User: An aspartate on one of the target's helices sits between a lysine and a serine of this antibody Fv. How does the interface around it look? The target is a stress-response A/B barrel domain-containing protein from Tremellomycetes.

Target sequence: MNPVTHIVSFKFNAKASADDQAGLYRALLNLKDACKKDGKPYILSAKGGRQISKEPFHHDMQIGFILEFASSEDLDYYCDHDEAHQAFIKEWAVPERGICDGVVVLDFEEGWKGA

Starting Fv: VH: EVQLLESGGGLVQPGGSLRLSCAASGFVIYPYGFSWVRQAPGKGLEWVSAIIGDGDETYYADSVKGRFTISRDNSKNTLYLQMNSLRDEDTAVYYCAKISVRRLRYRLADWGQGTLVTVSS VL: DIQMTQSPSSLSASVGDRVTITCQASQDIDDNLNWYQQRPGKAPKLLIFEADSLHTGVPSRFSGSGSGTDFTFTISSLQPEDIATYYCQQTYEFPWTFGQGTKLEIK

This is the structural model for those sequences.
Amino acid sequence: MNPVTHIVSFKFNAKASADDQAGLYRALLNLKDACKKDGKPYILSAKGGRQISKEPFHHDMQIGFILEFASSEDLDYYCDHDEAHQAFIKEWAVPERGICDGVVVLDFEEGWKGA
Amino acid sequence: EVQLLESGGGLVQPGGSLRLSCAASGFVIYPYGFSWVRQAPGKGLEWVSAIIGDGDETYYADSVKGRFTISRDNSKNTLYLQMNSLRDEDTAVYYCAKISVRRLRYRLADWGQGTLVTVSS
Amino acid sequence: DIQMTQSPSSLSASVGDRVTITCQASQDIDDNLNWYQQRPGKAPKLLIFEADSLHTGVPSRFSGSGSGTDFTFTISSLQPEDIATYYCQQTYEFPWTFGQGTKLEIK
Repeated sequence: MNPVTHIVSFKFNAKASADDQAGLYRALLNLKDACKKDGKPYILSAKGGRQISKEPFHHDMQIGFILEFASSEDLDYYCDHDEAHQAFIKEWAVPERGICDGVVVLDFEEGWKGA
Repeated sequence: EVQLLESGGGLVQPGGSLRLSCAASGFVIYPYGFSWVRQAPGKGLEWVSAIIGDGDETYYADSVKGRFTISRDNSKNTLYLQMNSLRDEDTAVYYCAKISVRRLRYRLADWGQGTLVTVSS
Repeated sequence: DIQMTQSPSSLSASVGDRVTITCQASQDIDDNLNWYQQRPGKAPKLLIFEADSLHTGVPSRFSGSGSGTDFTFTISSLQPEDIATYYCQQTYEFPWTFGQGTKLEIK
């Protein structure tokens, strides 16, 4: 089983207040503590921050996060079954909430040799 | 817990229309893909349609293409299958299923209990 | 279209037996192969995905193997509740297709 890195970035729309942006940020980082599998935390680490690159290749993403999982099975549970993750999506990410214009997600395992 | 509940099945004449619904509870449907799969009486499983991706790309089996339309309404947390120009061979139990994906590998991880559509003269 | 062929179409086995079902794809599908169980009168249930990965909550007596065109599904020690029809499914390309099913009965 190989660890998996889960990268997610958000683009806020013009209607997203500073409080909306801070709320999403804190709620996503709190998933490290809130997400449980069989009553136990399973997210190895979570970190995030504002987009601060001067390079123009950010595609208007304004905030980014990195979560680490012990295995692809734990990532699948997070994506498909975790109640705290579902609550986060419902409260912050759904179109009806009206604050996000885009999301980018990248998942990878280390050890790929390029071919 | 993830639950899917199909409805809208019934008896309809050939050439008629029905709209099936798949109501989700225990999760929001927004980030996920969904598929319809059918099973004619006494027969195996047949894939019908899928809606996947951030642009809600839709795909259909050749047997239903042009007659069936898959769609979703995120505000109602509900998936639909609009079935037009129904034929006798469309008689089946219709299941909706939630798609799980990793590395572009797809699977039908959660299924509803199905709704029966009967097409007969 | 990718055709999925299961063998056997049906089988009977005793409780405690090792049961093997095979599935052959008409072309290389890498590991894009799932196995489902359908008990009589019930909706299908995912058992195995990506050819050999066990779905959450599925008992460890179920396993899968294979890649490319030839796939195997195994029940290591058959239990009474395993009476069902089993289906393989490819998701390598649309249209997604199922095998014709294997009906498993207990002697």

Model: All structures and binding effects here are inferred by computation, not observed. H: and L: mark the binder's heavy and light chains, target residues have no prefix, and numbering runs sequentially along each chain.

That aspartate is D80. H:K98 forms a salt bridge with it and hydrogen-bonds to its backbone, while H:S100 also hydrogen-bonds to it. H:R102 and H:R107 pair with D76, and H:R102 bonds to S72. Those contacts come from CDR-H3. In CDR-H1, H:Y32 hydrogen-bonds to Q86 and the C79 backbone, H:V28 makes a backbone hydrogen bond with Q86, and H:F27 rests against Q86. Between them, H:V28, H:Y30 and H:P31 cover I89, K90, V94 and P95.

User: Which way does Y to K at position H:106 shift affinity?

Model: Downward; affinity likely drops. H:Y106 has no stable target contact, and the variant cannot be placed reliably on the target, so contacts don't explain the loss. The starting design remains the baseline, the best so far, on which each trial builds.

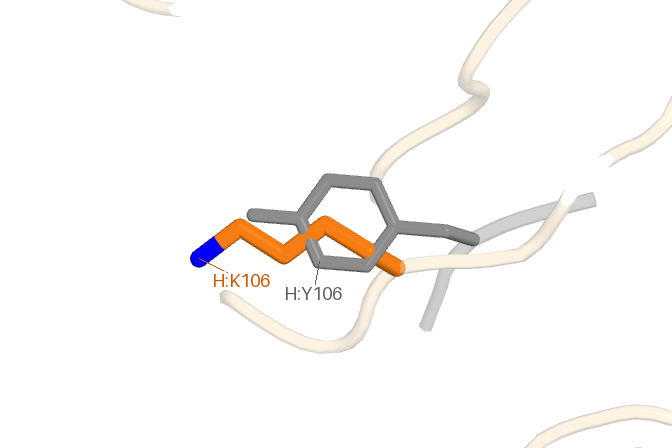
Y to K at position H:106, old side chain gray and new orange; target residues, blue in close-ups, are too distant to appear. Throughout, dashed lines are the polar contacts of just the one model drawn; the discussion ignores those that don't recur across predictions.

User: What is your best estimate for G to R at position H:26, K to A at H:98, R to Y at H:107 and F to M at L:49 together?

Model: They weaken binding greatly, by this estimate. H:G26 and L:F49 only graze the target, but H:K98 and H:R107 form salt bridges that alanine and tyrosine cannot. Losing those is a plausible cause, though the variant's pose is uncertain.

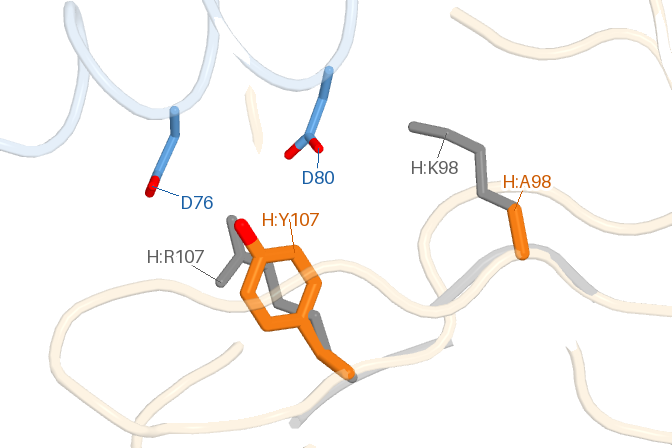
R to Y at H:107 and K to A at H:98, overlaid on the earlier pose beside D76 and D80.

User: Could P to A at position H:31 weaken the interaction?

Model: Yes, it likely weakens it. The proline lies against I89, and no dependable pose emerges with alanine. Alanine offers less nonpolar surface and frees the backbone, so packing, loop shape or both may suffer.

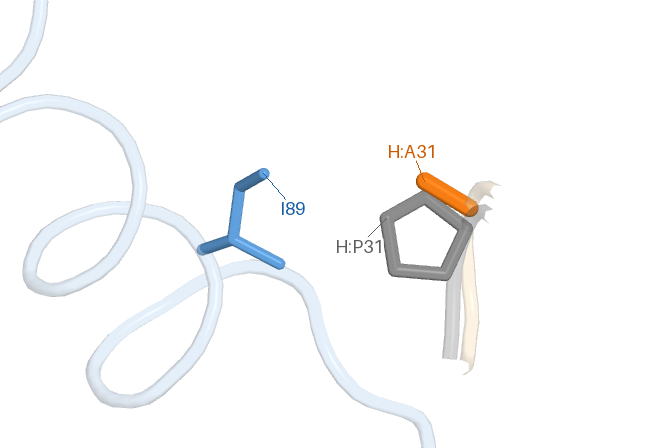
P to A at H:31, beside I89.

User: Predict how affinity shifts with V to D at position H:28 and R to K at H:102.

Model: Downward; it likely drops sharply. H:V28 nestles among I89, K90 and V94, largely nonpolar surroundings for a carboxylate. Lysine keeps the charge of H:R102 but may not span both S72 and D76. With the new contacts unresolved, either swap could be responsible.

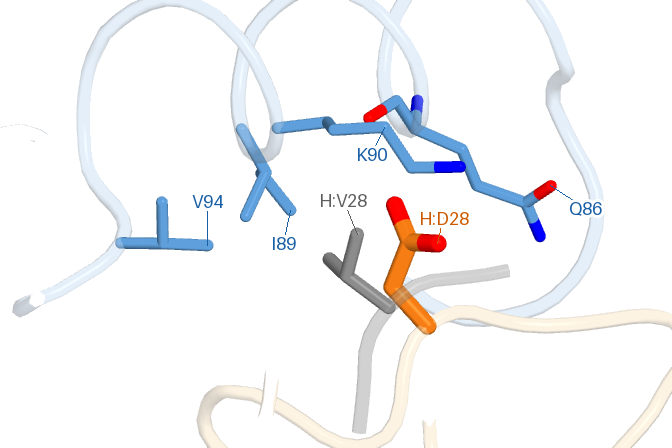
V to D at H:28, with Q86, I89, K90 and V94.

User: Do G to T at position H:26, V to F at H:28, Y to F at H:30 and R to L at H:102 strengthen, weaken or preserve binding?

Model: They weaken it severely, by this estimate, and leave no trustworthy pose. Leucine cannot reproduce the arginine's bonds to S72 and D76, and phenylalanine may crowd the valine's place. The effects of enlarging H:26 and removing a hydroxyl near V94 and P95 cannot be separated out.

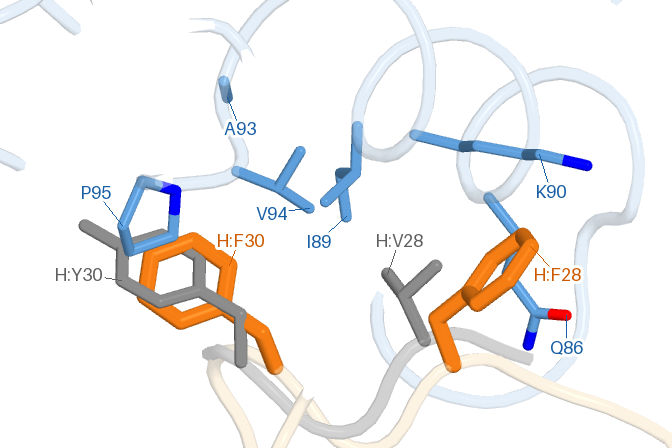
V to F at H:28 and Y to F at H:30, near Q86, I89, V94 and P95.

User: Could V to E at position H:28, Y to V at H:30, S to Y at H:100 and F to N at L:49 weaken the interaction?

Model: Yes, it likely weakens a great deal. Only the old contacts offer clues, as the new arrangement is unclear. A charge arrives near I89, the ring covering V94 and P95 disappears, and a bulky residue replaces the small serine bonded to D80. Any of these could contribute.

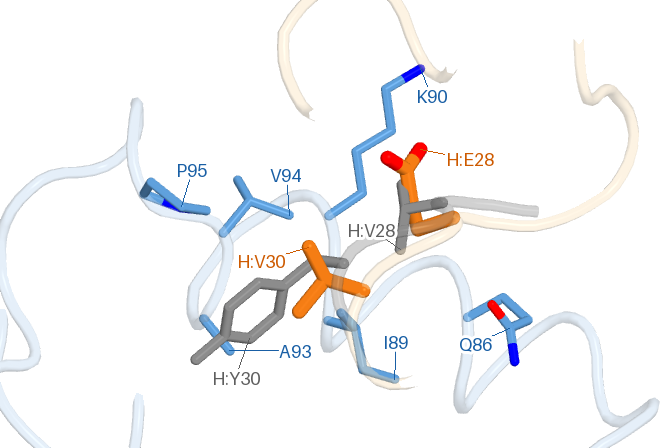
V to E at H:28 and Y to V at H:30, near I89, K90, V94 and P95.

User: In which direction does K to R at position H:98 move affinity?

Model: Upward; affinity likely rises, and this becomes the baseline. Arginine keeps the hydrogen bond to the D80 backbone and lies against that residue, although the salt bridge goes and H:V28 loses touch with V94. Its broad, flat guanidinium may fit this spot better than lysine's compact tip.

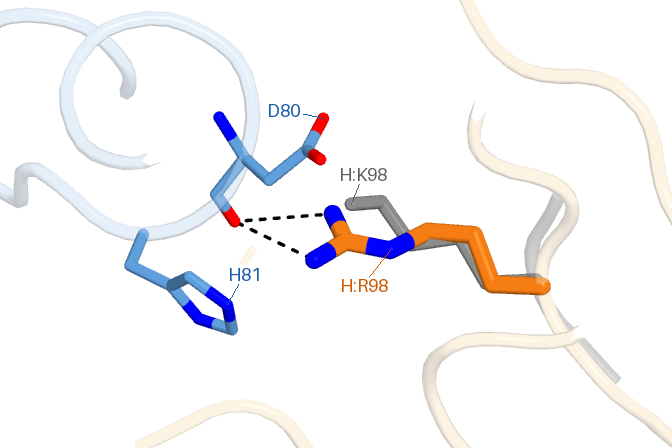
K to R at H:98, with D80 and H81.

User: How do you estimate binding responds to V to N at position H:28, G to Q at H:33, D to S at H:54 and R to K at H:98?

Model: It weakens greatly, by this estimate. The trial undoes the favorable arginine swap and puts a polar amide where valine meets I89 and K90. H:G33 and H:D54 make no lasting target contact, and without a reliable pose their share is unknown.

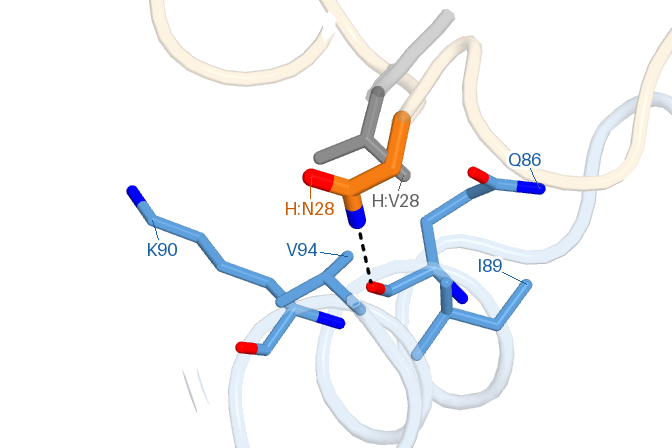
V to N at H:28, with Q86, I89, K90 and V94.

User: Could Y to K at position H:32 with S to V at H:100 weaken the interaction?

Model: Yes, the pair likely weakens it. Lysine still reaches the C79 backbone but drops the bond to Q86, and valine has no hydroxyl for D80. Among other shifts, H:R98 loses its bond to the D80 backbone and H:D73 approaches the like-charged E96. A thinner hydrogen-bond network may explain the decline.

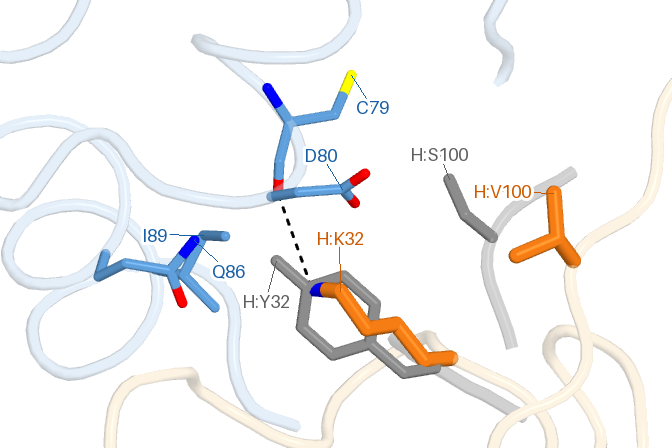
Y to K at H:32 and S to V at H:100, with C79, D80, Q86 and I89.

User: Predict the direction for Y to W at position H:30 with N to Y at L:32.

Model: Upward; affinity likely rises, and both swaps join the baseline. Tryptophan keeps the tyrosine's contacts with V94 and P95 and extends to I89 and A93, while L:32 stays out of steady contact. Broader coverage of this nonpolar patch is the likelier explanation, though the trial doesn't isolate it.

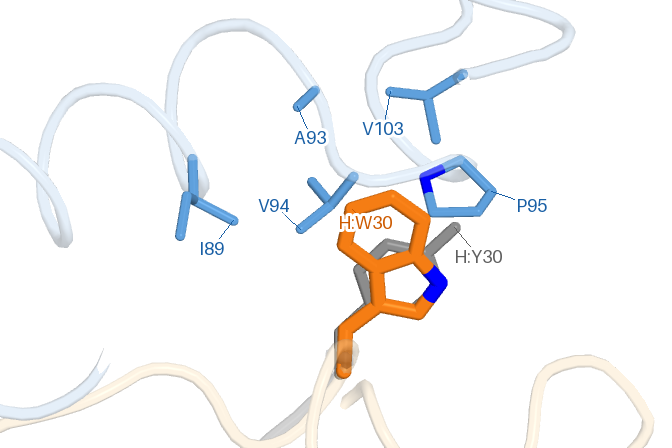
Y to W at H:30, with I89, A93, V94, P95 and V103.

User: Do D to E at position H:110 and F to P at L:94 strengthen, weaken or preserve binding?

Model: They roughly preserve it, by this estimate, so the baseline stays. Either acid at H:110 merely brushes H81, and neither residue at L:94 holds a target contact.

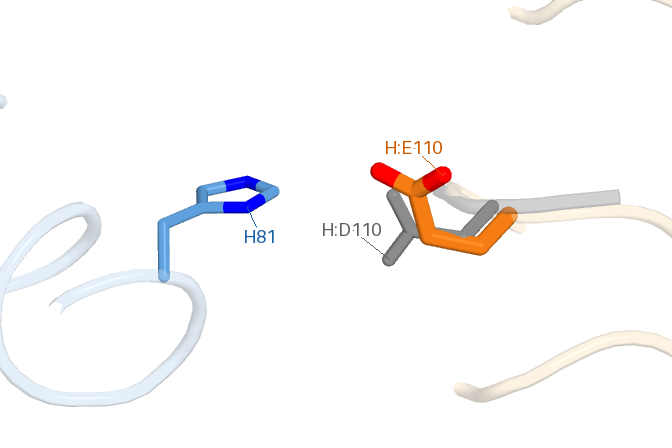
D to E at H:110, beside H81.

User: Could F to Y at position H:27 and Y to P at H:32 weaken the interaction?

Model: Yes, likely by a wide margin. Proline cannot replace the tyrosine's hydrogen bonds to C79 and Q86 and may distort the loop. The hydroxyl added at H:27, next to Q86, could also matter; the variant's placement is too uncertain to tell.

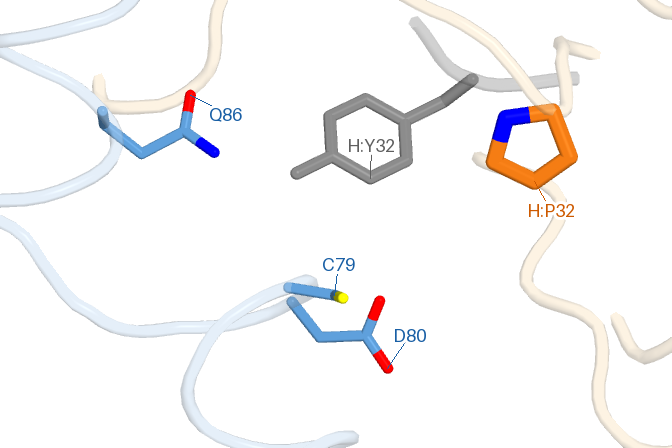
Y to P at H:32, with C79, D80 and Q86.

User: Where does affinity go with G to D at position H:26, Y to R at H:32, R to E at H:98 and R to K at H:107?

Model: Downward; it likely drops steeply. H:R32 keeps the C79 bond and gains a salt bridge with D80, but lets go of Q86. H:E98 puts negative charge beside D80, H:S100 loses its bond there, and H:K107 fails to hold D76. H:26 still only skims Q86. Repulsion and lost bonds plausibly outweigh the new pairing.

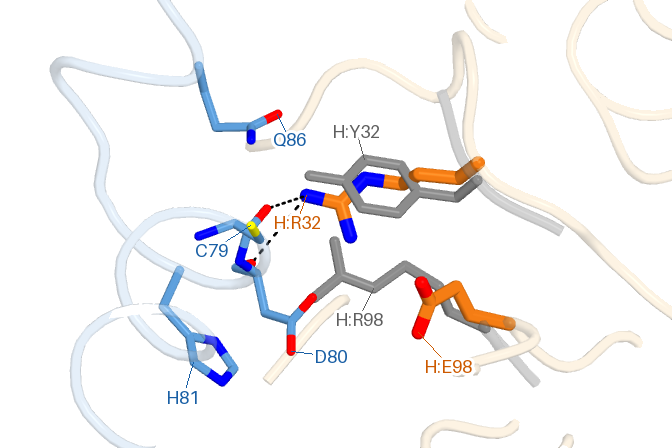
Y to R at H:32 and R to E at H:98, with C79, D80, H81 and Q86.

User: What is your estimate for Y to H at position H:32, R to K at H:98, Y to N at L:32 and S to E at L:53?

Model: Binding weakens greatly, by this estimate, with no clear pose. Histidine may be too short to link C79 and Q86 as tyrosine does, and lysine is already the less favored base at H:98. Neither light-chain position steadily contacts the target in the baseline, though indirect effects are possible.

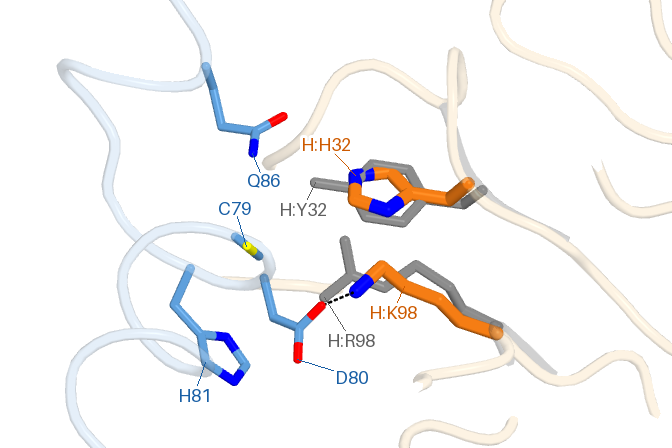
Y to H at H:32 and R to K at H:98, with C79, D80, H81 and Q86.

User: Could V to L at position H:28 and F to K at L:49 weaken the interaction?

Model: Yes, they likely weaken it severely. Locally, little explains this: leucine keeps the Q86 backbone bond and touches I89 and K90, while L:49 still just grazes D76. Elsewhere, however, H:F27 leaves Q86, H:R98 stops resting against D80, and H:S100 loses its hydrogen bond. Either swap may nudge the interface out of alignment.

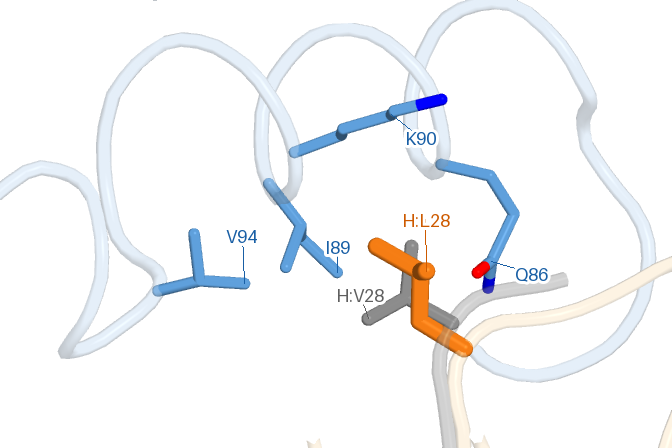
V to L at H:28, with Q86, I89, K90 and V94.

User: Predict the shift for I to M at position H:29, R to G at H:103, D to E at H:110 and F to P at L:94.

Model: Upward; affinity likely rises, and all four enter the baseline. H:110 still only brushes H81, and the others have no stable contact before or after. H:P31 regains its starting contact with I89, while packing is lost between H:F27 and Q86 and between H:R98 and D80, so contacts don't readily explain the gain. The H:110 and L:94 pair appears neutral by itself, which suggests a role for H:M29 or H:G103, perhaps through loop shape.

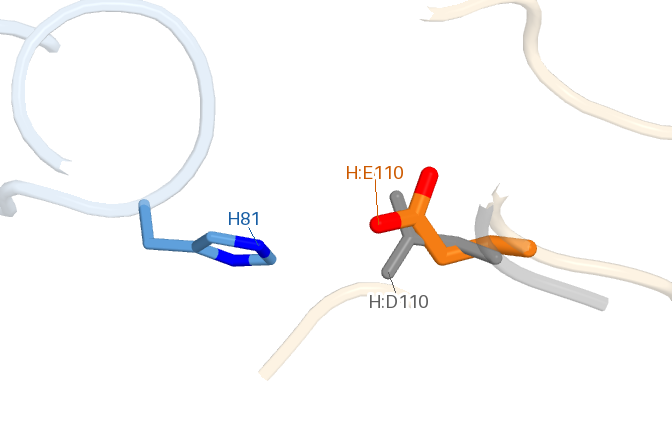
D to E at H:110, beside H81.

User: Which design is best overall?

Model: The one from that trial, with a confidently modelled interface and predicted binding far better than at the start. It carries H:M29, H:W30, H:R98, H:G103, H:E110, L:Y32 and L:P94.

Final Fv: VH: EVQLLESGGGLVQPGGSLRLSCAASGFVMWPYGFSWVRQAPGKGLEWVSAIIGDGDETYYADSVKGRFTISRDNSKNTLYLQMNSLRDEDTAVYYCARISVRGLRYRLAEWGQGTLVTVSS VL: DIQMTQSPSSLSASVGDRVTITCQASQDIDDYLNWYQQRPGKAPKLLIFEADSLHTGVPSRFSGSGSGTDFTFTISSLQPEDIATYYCQQTYEPPWTFGQGTKLEIK

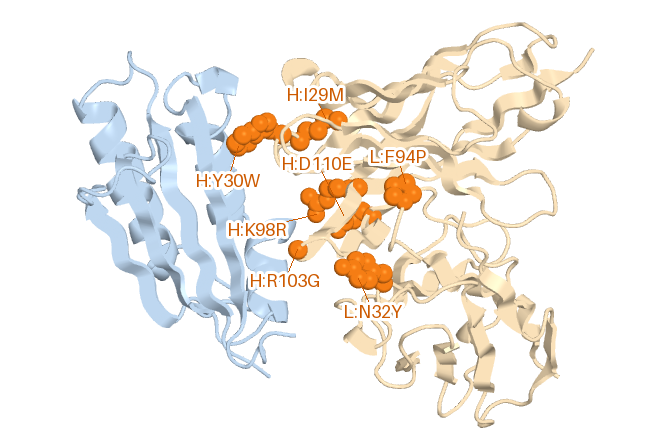
The final complex, target pale blue and binder pale orange, with side chains that differ from the start as orange spheres.

User: What does this target want from a binder?

Model: The predictions favor positive charge and hydrogen-bond donors facing its aspartates: arginine at H:98 and a small serine at H:100 for D80, and arginines at H:102 and H:107 for D76. They favor tyrosine at H:32 to link C79 and Q86. Over the largely nonpolar patch from I89 to P95, they favor compact valine at H:28, broad tryptophan at H:30 and proline at H:31.

They disfavor designs that put acid beside D80, strip away the basic residues, or replace H:Y32 or H:V28, even with something similar. Among these positions, only H:98 and H:31 are swapped alone, so the other preferences are inferences from contacts and grouped swaps.